# A nanobody against an Arsenophonus SPOR domain protein

The target is a SPOR domain-containing protein from Arsenophonus, possibly just one domain of it.

Target sequence: MVSQNNPANPSSMKSASVATERYFVQIGALSDQAKAAAWQQAVSKKLNTPGRIQPFNNIYRVQLGPFQNAKIAEQIQNKILIELNQSSIIINTK

Starting nanobody: DVQLQESGGGLVQAGGSLRLSCAASGSLSSFYEVGWWRQAPGKEREFVARIKSSGSTLLADSVKGRFTISIDSAENTLALQMNRLKPEDTAVYYCFAFDGVQYWGQGTQVTVSS

Here is the predicted structure of the unmutated complex.
Amino acid sequence: MVSQNNPANPSSMKSASVATERYFVQIGALSDQAKAAAWQQAVSKKLNTPGRIQPFNNIYRVQLGPFQNAKIAEQIQNKILIELNQSSIIINTK
Amino acid sequence: DVQLQESGGGLVQAGGSLRLSCAASGSLSSFYEVGWWRQAPGKEREFVARIKSSGSTLLADSVKGRFTISIDSAENTLALQMNRLKPEDTAVYYCFAFDGVQYWGQGTQVTVSS
Repeated sequence: MVSQNNPANPSSMKSASVATERYFVQIGALSDQAKAAAWQQAVSKKLNTPGRIQPFNNIYRVQLGPFQNAKIAEQIQNKILIELNQSSIIINTK
Repeated sequence: DVQLQESGGGLVQAGGSLRLSCAASGSLSSFYEVGWWRQAPGKEREFVARIKSSGSTLLADSVKGRFTISIDSAENTLALQMNRLKPEDTAVYYCFAFDGVQYWGQGTQVTVSS
């Protein structure tokens, strides 16, 4: 009898804890938290992409991500520019 | 503050070419990206082309293969070479610079007659 549906090895699941770079695409920043959240949610919905609000001092940075790959982040950045006429900056965090 | 000034616009027949230039009061290489946007009557301003500080270029699908964007670092000018112009390219063209804040030129009119 072959057990094909069990987790192959619990220790293999633990080996995925390698430090990874995280990329975000920042489309702007607003002082109004509710407007920043609404903007982030609208863009995430249009692009089918996760996003977040990153507070910084008294402003709310509107970001998409995380992305594990700079190439994917650039594809999203380009899509935002072409489809939404919106400039953005790629942010890389460790 | 950063000042951007476009030149080279005008009237041209369909199929013709124009070269737009943008002079900047500050170093263009200091921006995250620089580029060109355009606005036709009754439409929203739309993206045309940009160069990132990395050298990466992007052009809108509607102008790919016809327009070329470049920077002359020695003259600190941004250029847009526009070939095989169509009436649909008629618009005010704006020079654009971005470092987290947007900077816009005053615009130059391009009119393509059929």

The target's site runs from a helix (Glu74, Gln77, Asn78, Leu81, Ile82) through a loop (Asn85 to Ser88) into a strand (Ile89, Ile90). Residues named outside that stretch belong to the binder, as do all mutations. Numbering is sequential along each chain, with no antibody scheme.

Every structure and outcome here is computed, with no experiment behind it. Each mutant is built from and compared with the baseline, the best design so far.

## p.Lys52Asn and p.Ser53Lys

Does this mutant bind more tightly or more loosely than the starting design? Far more loosely, the prediction says.

In CDR2, Lys52 forms a salt bridge with the target's Glu74 and a hydrogen bond to Gln77, while Ser53 makes no lasting contact. The mutant has no reliable pose. Asparagine is shorter and uncharged, and a lysine next door may be unable to substitute.

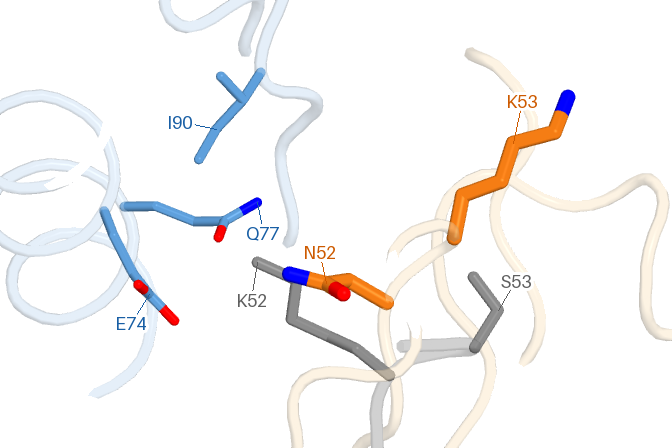
p.Lys52Asn and p.Ser53Lys, with old side chains in gray, new ones in orange and the target's Glu74, Gln77 and Ile90 in blue. These views use one predicted model apiece and draw its polar contacts as dashes; the text counts only contacts that most of the models share.

## p.Tyr32Ser, p.Lys52Leu and p.Leu58His

Should we worry that these mutations might wreck binding? Yes, binding is predicted to worsen sharply.

Tyr32 in CDR1 rests against the target's Ile89 and hydrogen-bonds to Gln77 and the Ile90 backbone. Leu58 in CDR2 lies on Asn78, Leu81 and Ile82. The mutant cannot be placed confidently. Shortening position 32, removing the charge at 52 and making 58 polar could each contribute.

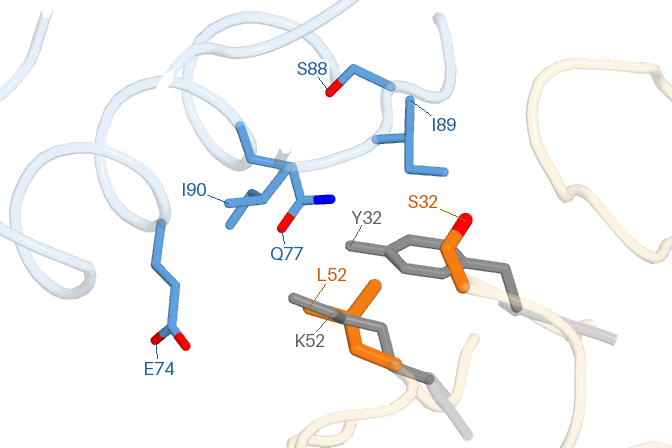
p.Tyr32Ser and p.Lys52Leu with the target's Glu74, Gln77, Ile89 and Ile90.

## p.Ser56Asn and p.Phe98Met

Is this mutant a stronger or weaker binder than the baseline? Much stronger, by prediction, and it becomes the baseline.

In CDR2, Asn56 only grazes the target's Glu74, to which serine hydrogen-bonded. In CDR3, Phe98 covered Ser87, Ser88 and Ile89, whereas flexible Met98 touches just Ser87. The binder's Gln102 gains a hydrogen bond to Ser87, but the contacts hardly explain so large an improvement.

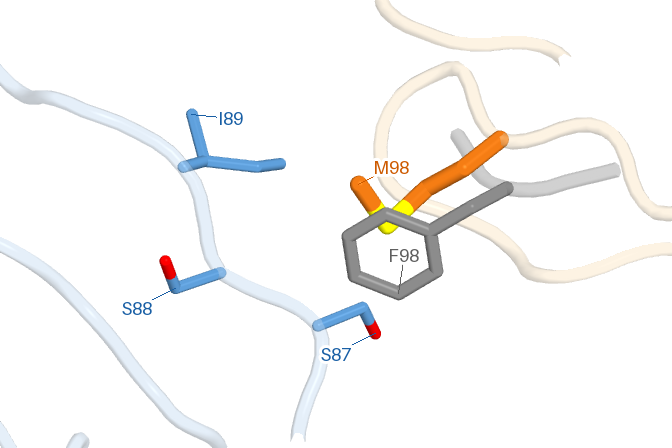
p.Phe98Met with the target's Ser87, Ser88 and Ile89.

## p.Glu33Gln, p.Arg50Leu and p.Asn56Lys

Do these mutations reduce affinity? Yes, computed affinity drops steeply.

Glu33 in CDR1 and Asn56 only brush the target in the baseline, but Arg50 in CDR2 hydrogen-bonds to its Asn78. Leucine cannot make that bond, a plausible reason why no dependable pose emerges, though the other charge changes may matter too.

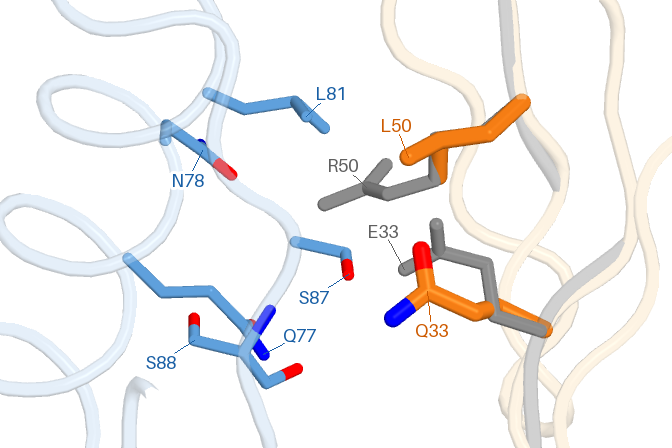
p.Glu33Gln and p.Arg50Leu laid onto the baseline's pose, with the target's Gln77, Asn78 and Ser87.

## p.Tyr32Gln, p.Asn56Ser and p.Met98His

Is binding tighter or looser with these mutations? Tighter in the model, so all are carried forward.

Gln32 keeps tyrosine's hydrogen bonds and Ile89 contact, and also packs against the target's Ile90. Ser56 recovers its bond to Glu74. His98 spreads across Ser87, Ser88 and Ile89, and hydrogen-bonds to Ser87 as methionine did not. Compact polar groups seem to suit these exposed partners.

Elsewhere, the binder's Glu33, Trp37 and Glu44 gain contacts with Gln77, Gln86 and Asn85 respectively, while Lys52 loses its salt bridge and Gln102 its hydrogen bond. The credit belongs to the combination.

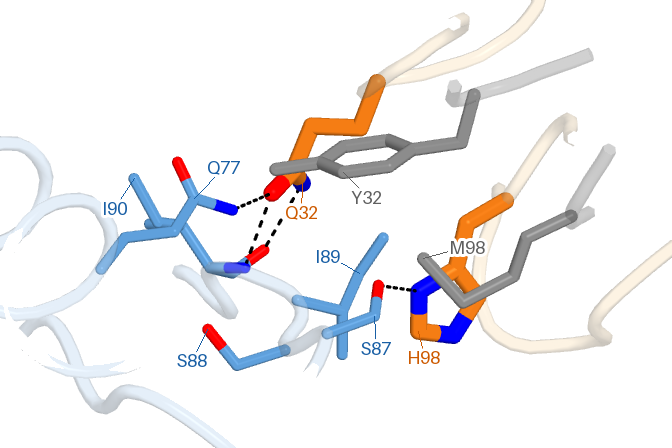
p.Tyr32Gln and p.Met98His with the target's Gln77 and Ser87 to Ile90.

## p.Gln32Tyr, p.Lys52Ala and p.His98Tyr

Is there reason to fear for binding here? Yes, it is expected to become much weaker.

The mutant finds no convincing pose. Even without its salt bridge, Lys52 lies against the target's Glu74 and hydrogen-bonds to Gln77, which alanine is too short to reach. Tyrosines also add bulk where Gln32 and His98 meet the strand. Since earlier baselines carry Tyr32, that residue alone is an unlikely explanation.

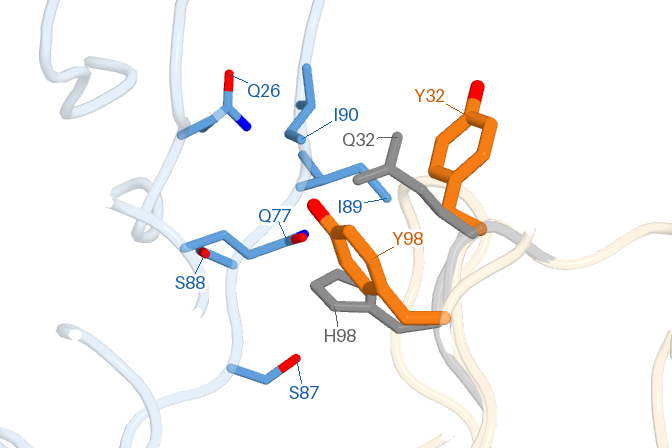
p.His98Tyr and p.Gln32Tyr laid onto the baseline's pose, with the target's Gln77 and Ser87 to Ile90.

## p.Glu33Asp and p.Leu59Phe

Does this pair make a stronger or weaker binder? A stronger one, as modelled, and it is the new baseline.

Glu33 merely leaned on the target's Gln77, but Asp33 hydrogen-bonds to it, perhaps because the shorter chain positions the carboxylate better. Position 59 in CDR2 just skims Ile82 with either side chain. At Ser87, the binder's Gln102 regains its bond as His98 lets go. Neither mutation is tested alone.

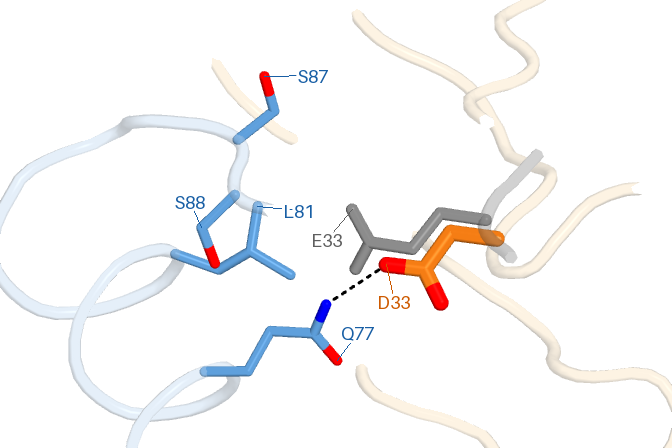
p.Glu33Asp with the target's Gln77, Leu81, Ser87 and Ser88.

## p.Asp33Glu and p.Lys52Val

Is affinity lowered by this pair? Yes, predicted affinity falls a long way.

Both positions lose their hydrogen bonds to the target's Gln77. Glu33 only brushes Gln77, Leu81 and Ser87, and short, nonpolar Val52 scarcely reaches Glu74 or Gln77. Earlier baselines tolerate Glu33, so suspicion falls more on valine.

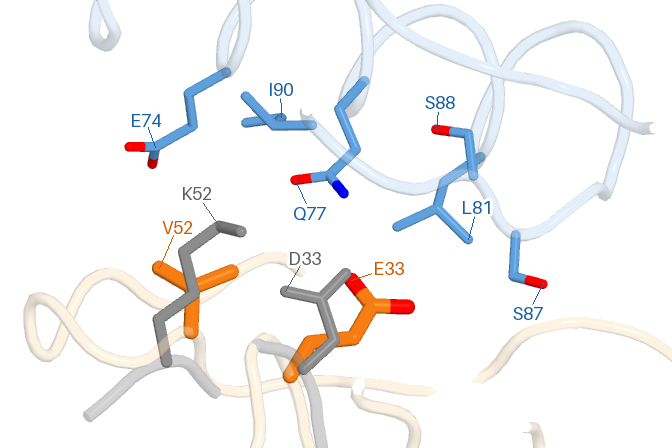
p.Asp33Glu and p.Lys52Val with the target's Glu74, Gln77, Leu81 and Ser87.

## p.Arg50Lys and p.Phe96Ile

Would this mutant hold the target more tightly or more loosely? Much more loosely, according to the calculation.

In the baseline, Arg50 forms a salt bridge with the target's Glu74, hydrogen-bonds to Asn78 and lies against Leu81. Phe96 in CDR3 covers Ser87. No trustworthy pose remains. Lysine keeps the charge but lacks arginine's broad, branched tip, and isoleucine lacks the flat ring, so either could be responsible.

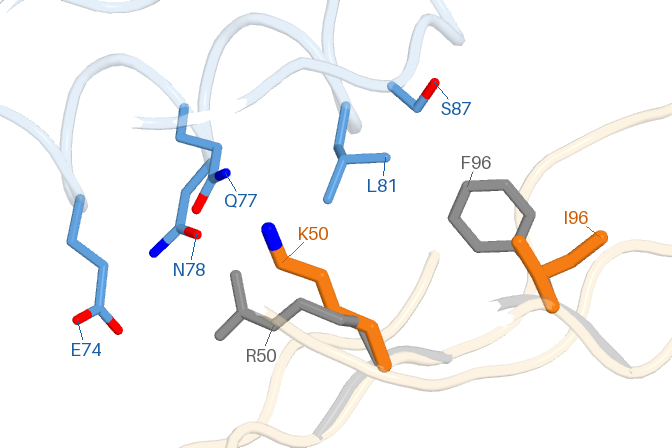
p.Arg50Lys and p.Phe96Ile laid onto the baseline's pose, with the target's Glu74, Asn78, Leu81 and Ser87.

## p.Gln32Tyr, p.Lys52Ser and p.Gln102Glu

Might these mutations damage binding? Yes, severe damage is predicted.

They alter Gln32's hold on the target's strand, Lys52's contacts with Glu74 and Gln77, and the bond from Gln102 in CDR3 to Ser87. The mutant's placement is too uncertain to read contacts from. Serine's short reach and glutamate's added charge are possible causes.

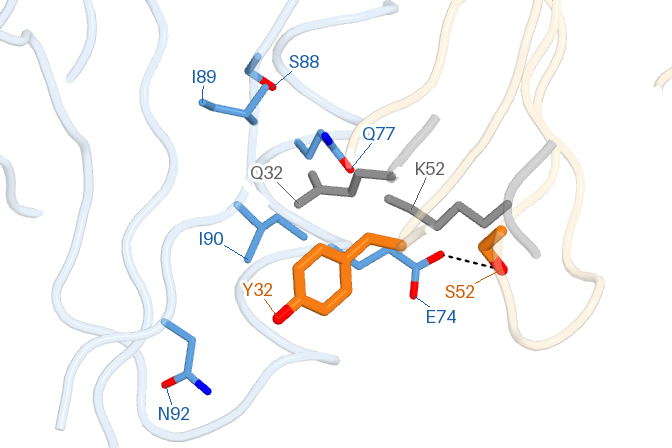
p.Gln32Tyr and p.Lys52Ser with the target's Glu74, Gln77, Ile89 and Ile90.

## p.Gln32Tyr, p.Thr57Ile and p.His98Phe

Is this binder stronger or weaker than the baseline? Far weaker in the prediction.

Tyr32 holds none of glutamine's contacts, and Phe98 keeps the target's Ile89 but loses Ser88. Position 57 in CDR2 has no stable contact either way. The binder also loses Asp33's bond to Gln77, Trp37's contact with Gln86 and Arg50's salt bridge. Both rings make contacts in the starting design, so their fit may depend on their neighbours.

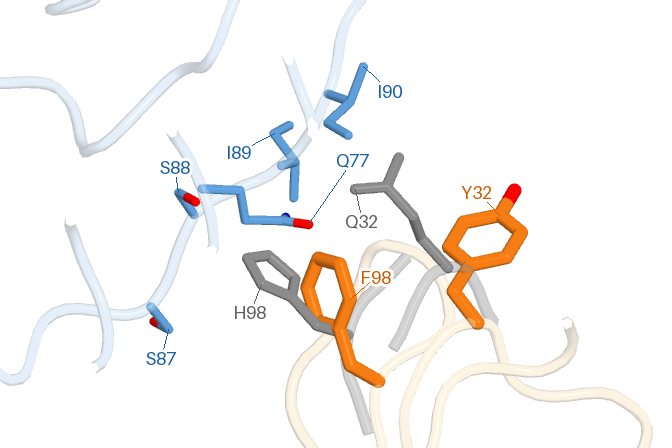
p.Gln32Tyr and p.His98Phe with the target's Gln77 and Ser87 to Ile90.

## p.Arg50Ile and p.Phe96Asn

Does this pair cost affinity? Yes, a great deal of computed affinity.

Ile50 still touches the target's Leu81 but cannot bond to Glu74 or Asn78, and Asn96 leaves Ser87. The binder's Lys52 picks up both polar partners, while Gln32 loses its bond to Gln77. The rearrangement apparently does not compensate.

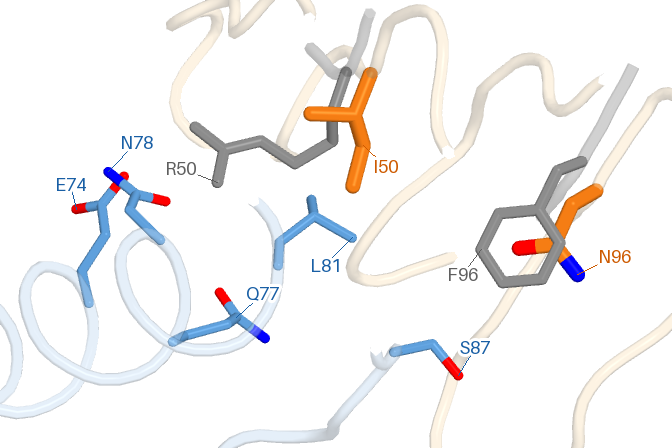
p.Arg50Ile and p.Phe96Asn with the target's Glu74, Asn78, Leu81 and Ser87.

## p.Arg50Gln, p.Asp99Asn and p.Gly100Ile

Do these mutations tighten or loosen binding? They are predicted to loosen it.

Gln50 keeps only the contact with the target's Leu81. In CDR3, Asn99 grazes Ile89 as aspartate did, and Ile100 settles against it where glycine hardly reached. His98 takes over Ser87 from Gln102, and Gln32 loses its bond to Gln77. The added packing seems not to offset arginine's missing polar bonds.

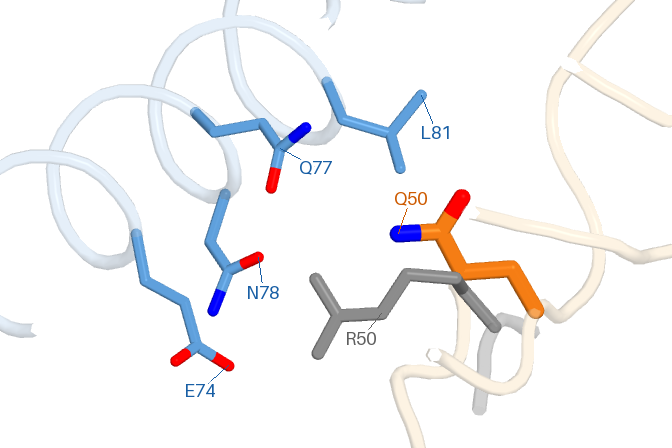
p.Arg50Gln with the target's Glu74, Gln77, Asn78 and Leu81.

## p.Lys52Gln, p.Phe59Arg and p.Phe96Tyr

Should this set worry us? Yes, modelled binding is much worse.

Gln52 preserves lysine's contacts with the target's Glu74 and Gln77, and Arg59 skims Ile82 as phenylalanine did. Tyr96, with its added hydroxyl, no longer rests on Ser87. These contacts leave the size of the drop unexplained, although losing the positive charge near Glu74 may contribute.

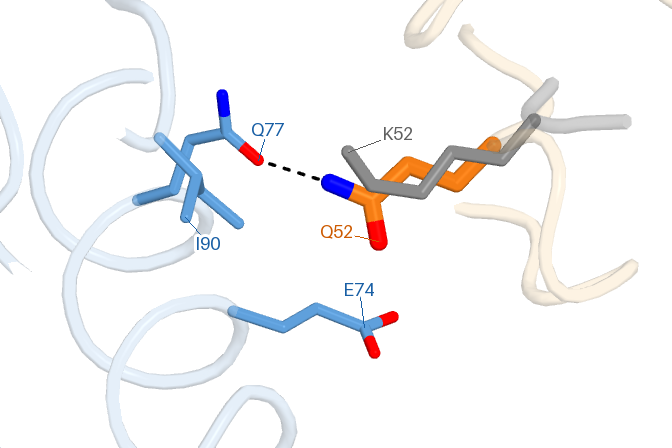
p.Lys52Gln with the target's Glu74, Gln77 and Ile90.

## p.Gln32Asn, p.Asp33Gly and p.Phe59Lys

Is the result a stronger or weaker binder? It is expected to be far weaker.

No pose can be assigned with confidence. Asparagine may be too short to span the target's Gln77 and Ile90 as Gln32 does, and glycine cannot replace Asp33's side-chain bond to Gln77. Lys59 adds charge where phenylalanine only skimmed Ile82.

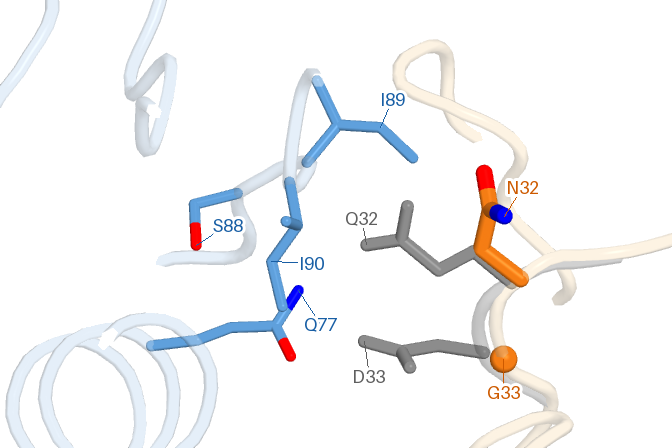
p.Gln32Asn and p.Asp33Gly laid onto the baseline's pose, with the target's Gln77, Ile89 and Ile90.

## p.Asp33Ser and p.Leu58Met

Do these mutations reduce affinity? Yes, predicted affinity decreases.

Ser33 loses aspartate's bond to the target's Gln77. Met58 keeps leucine's contacts with Asn78 and Ile82 but misses Leu81, suggesting that a branched side chain fits this helix face better. Either loss could matter.

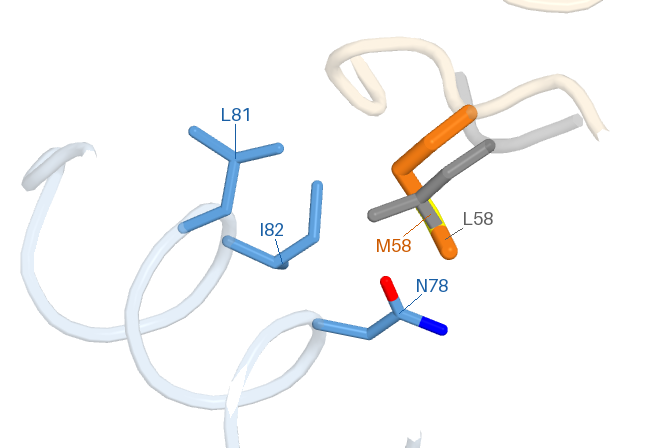
p.Leu58Met with the target's Asn78, Leu81 and Ile82.

## The resulting design

The best design overall is the baseline reached with p.Glu33Asp and p.Leu59Phe. It also differs from the start by p.Tyr32Gln and p.Phe98His. It is predicted to bind far better than the starting nanobody, with a confidently modelled interface.

Final sequence: DVQLQESGGGLVQAGGSLRLSCAASGSLSSFQDVGWWRQAPGKEREFVARIKSSGSTLFADSVKGRFTISIDSAENTLALQMNRLKPEDTAVYYCFAHDGVQYWGQGTQVTVSS

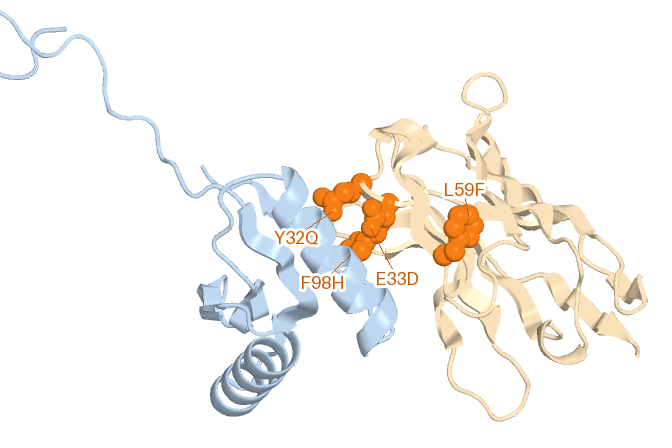
The whole final complex, with the target pale blue, the binder pale orange and side chains that differ from the start as orange spheres.

## What this target wants from a binder

Because mutations always come in groups, these preferences are inferences.

At the polar end of the target's helix, the predictions favor long, positive side chains and well-placed hydrogen bonders: the binder's Arg50 for Glu74 and Asn78, Lys52 for Glu74 and Gln77, Ser56 for Glu74 and Asp33 for Gln77. The hydrophobic Leu81 and Ile82 suit the binder's Leu58 and framework Phe47, with Trp37 bridging from Leu81 to the loop.

In that loop, the target's Asn85 bonds to the binder's Glu44 and the backbone of Arg45 and Phe47, while Ser87 takes the ring of Phe96 and a hydrogen bond from Gln102. Toward the strand, the predictions favor moderately sized polar residues: Gln32 reaching the Ile90 backbone, and His98 against Ser88 and Ile89.

They disfavor replacing the binder's Arg50, Lys52 or Phe96, even conservatively, as every such mutant fares worse. Shortening Gln32, putting tyrosine back there, shrinking Asp33 and exchanging Leu58 also look best avoided.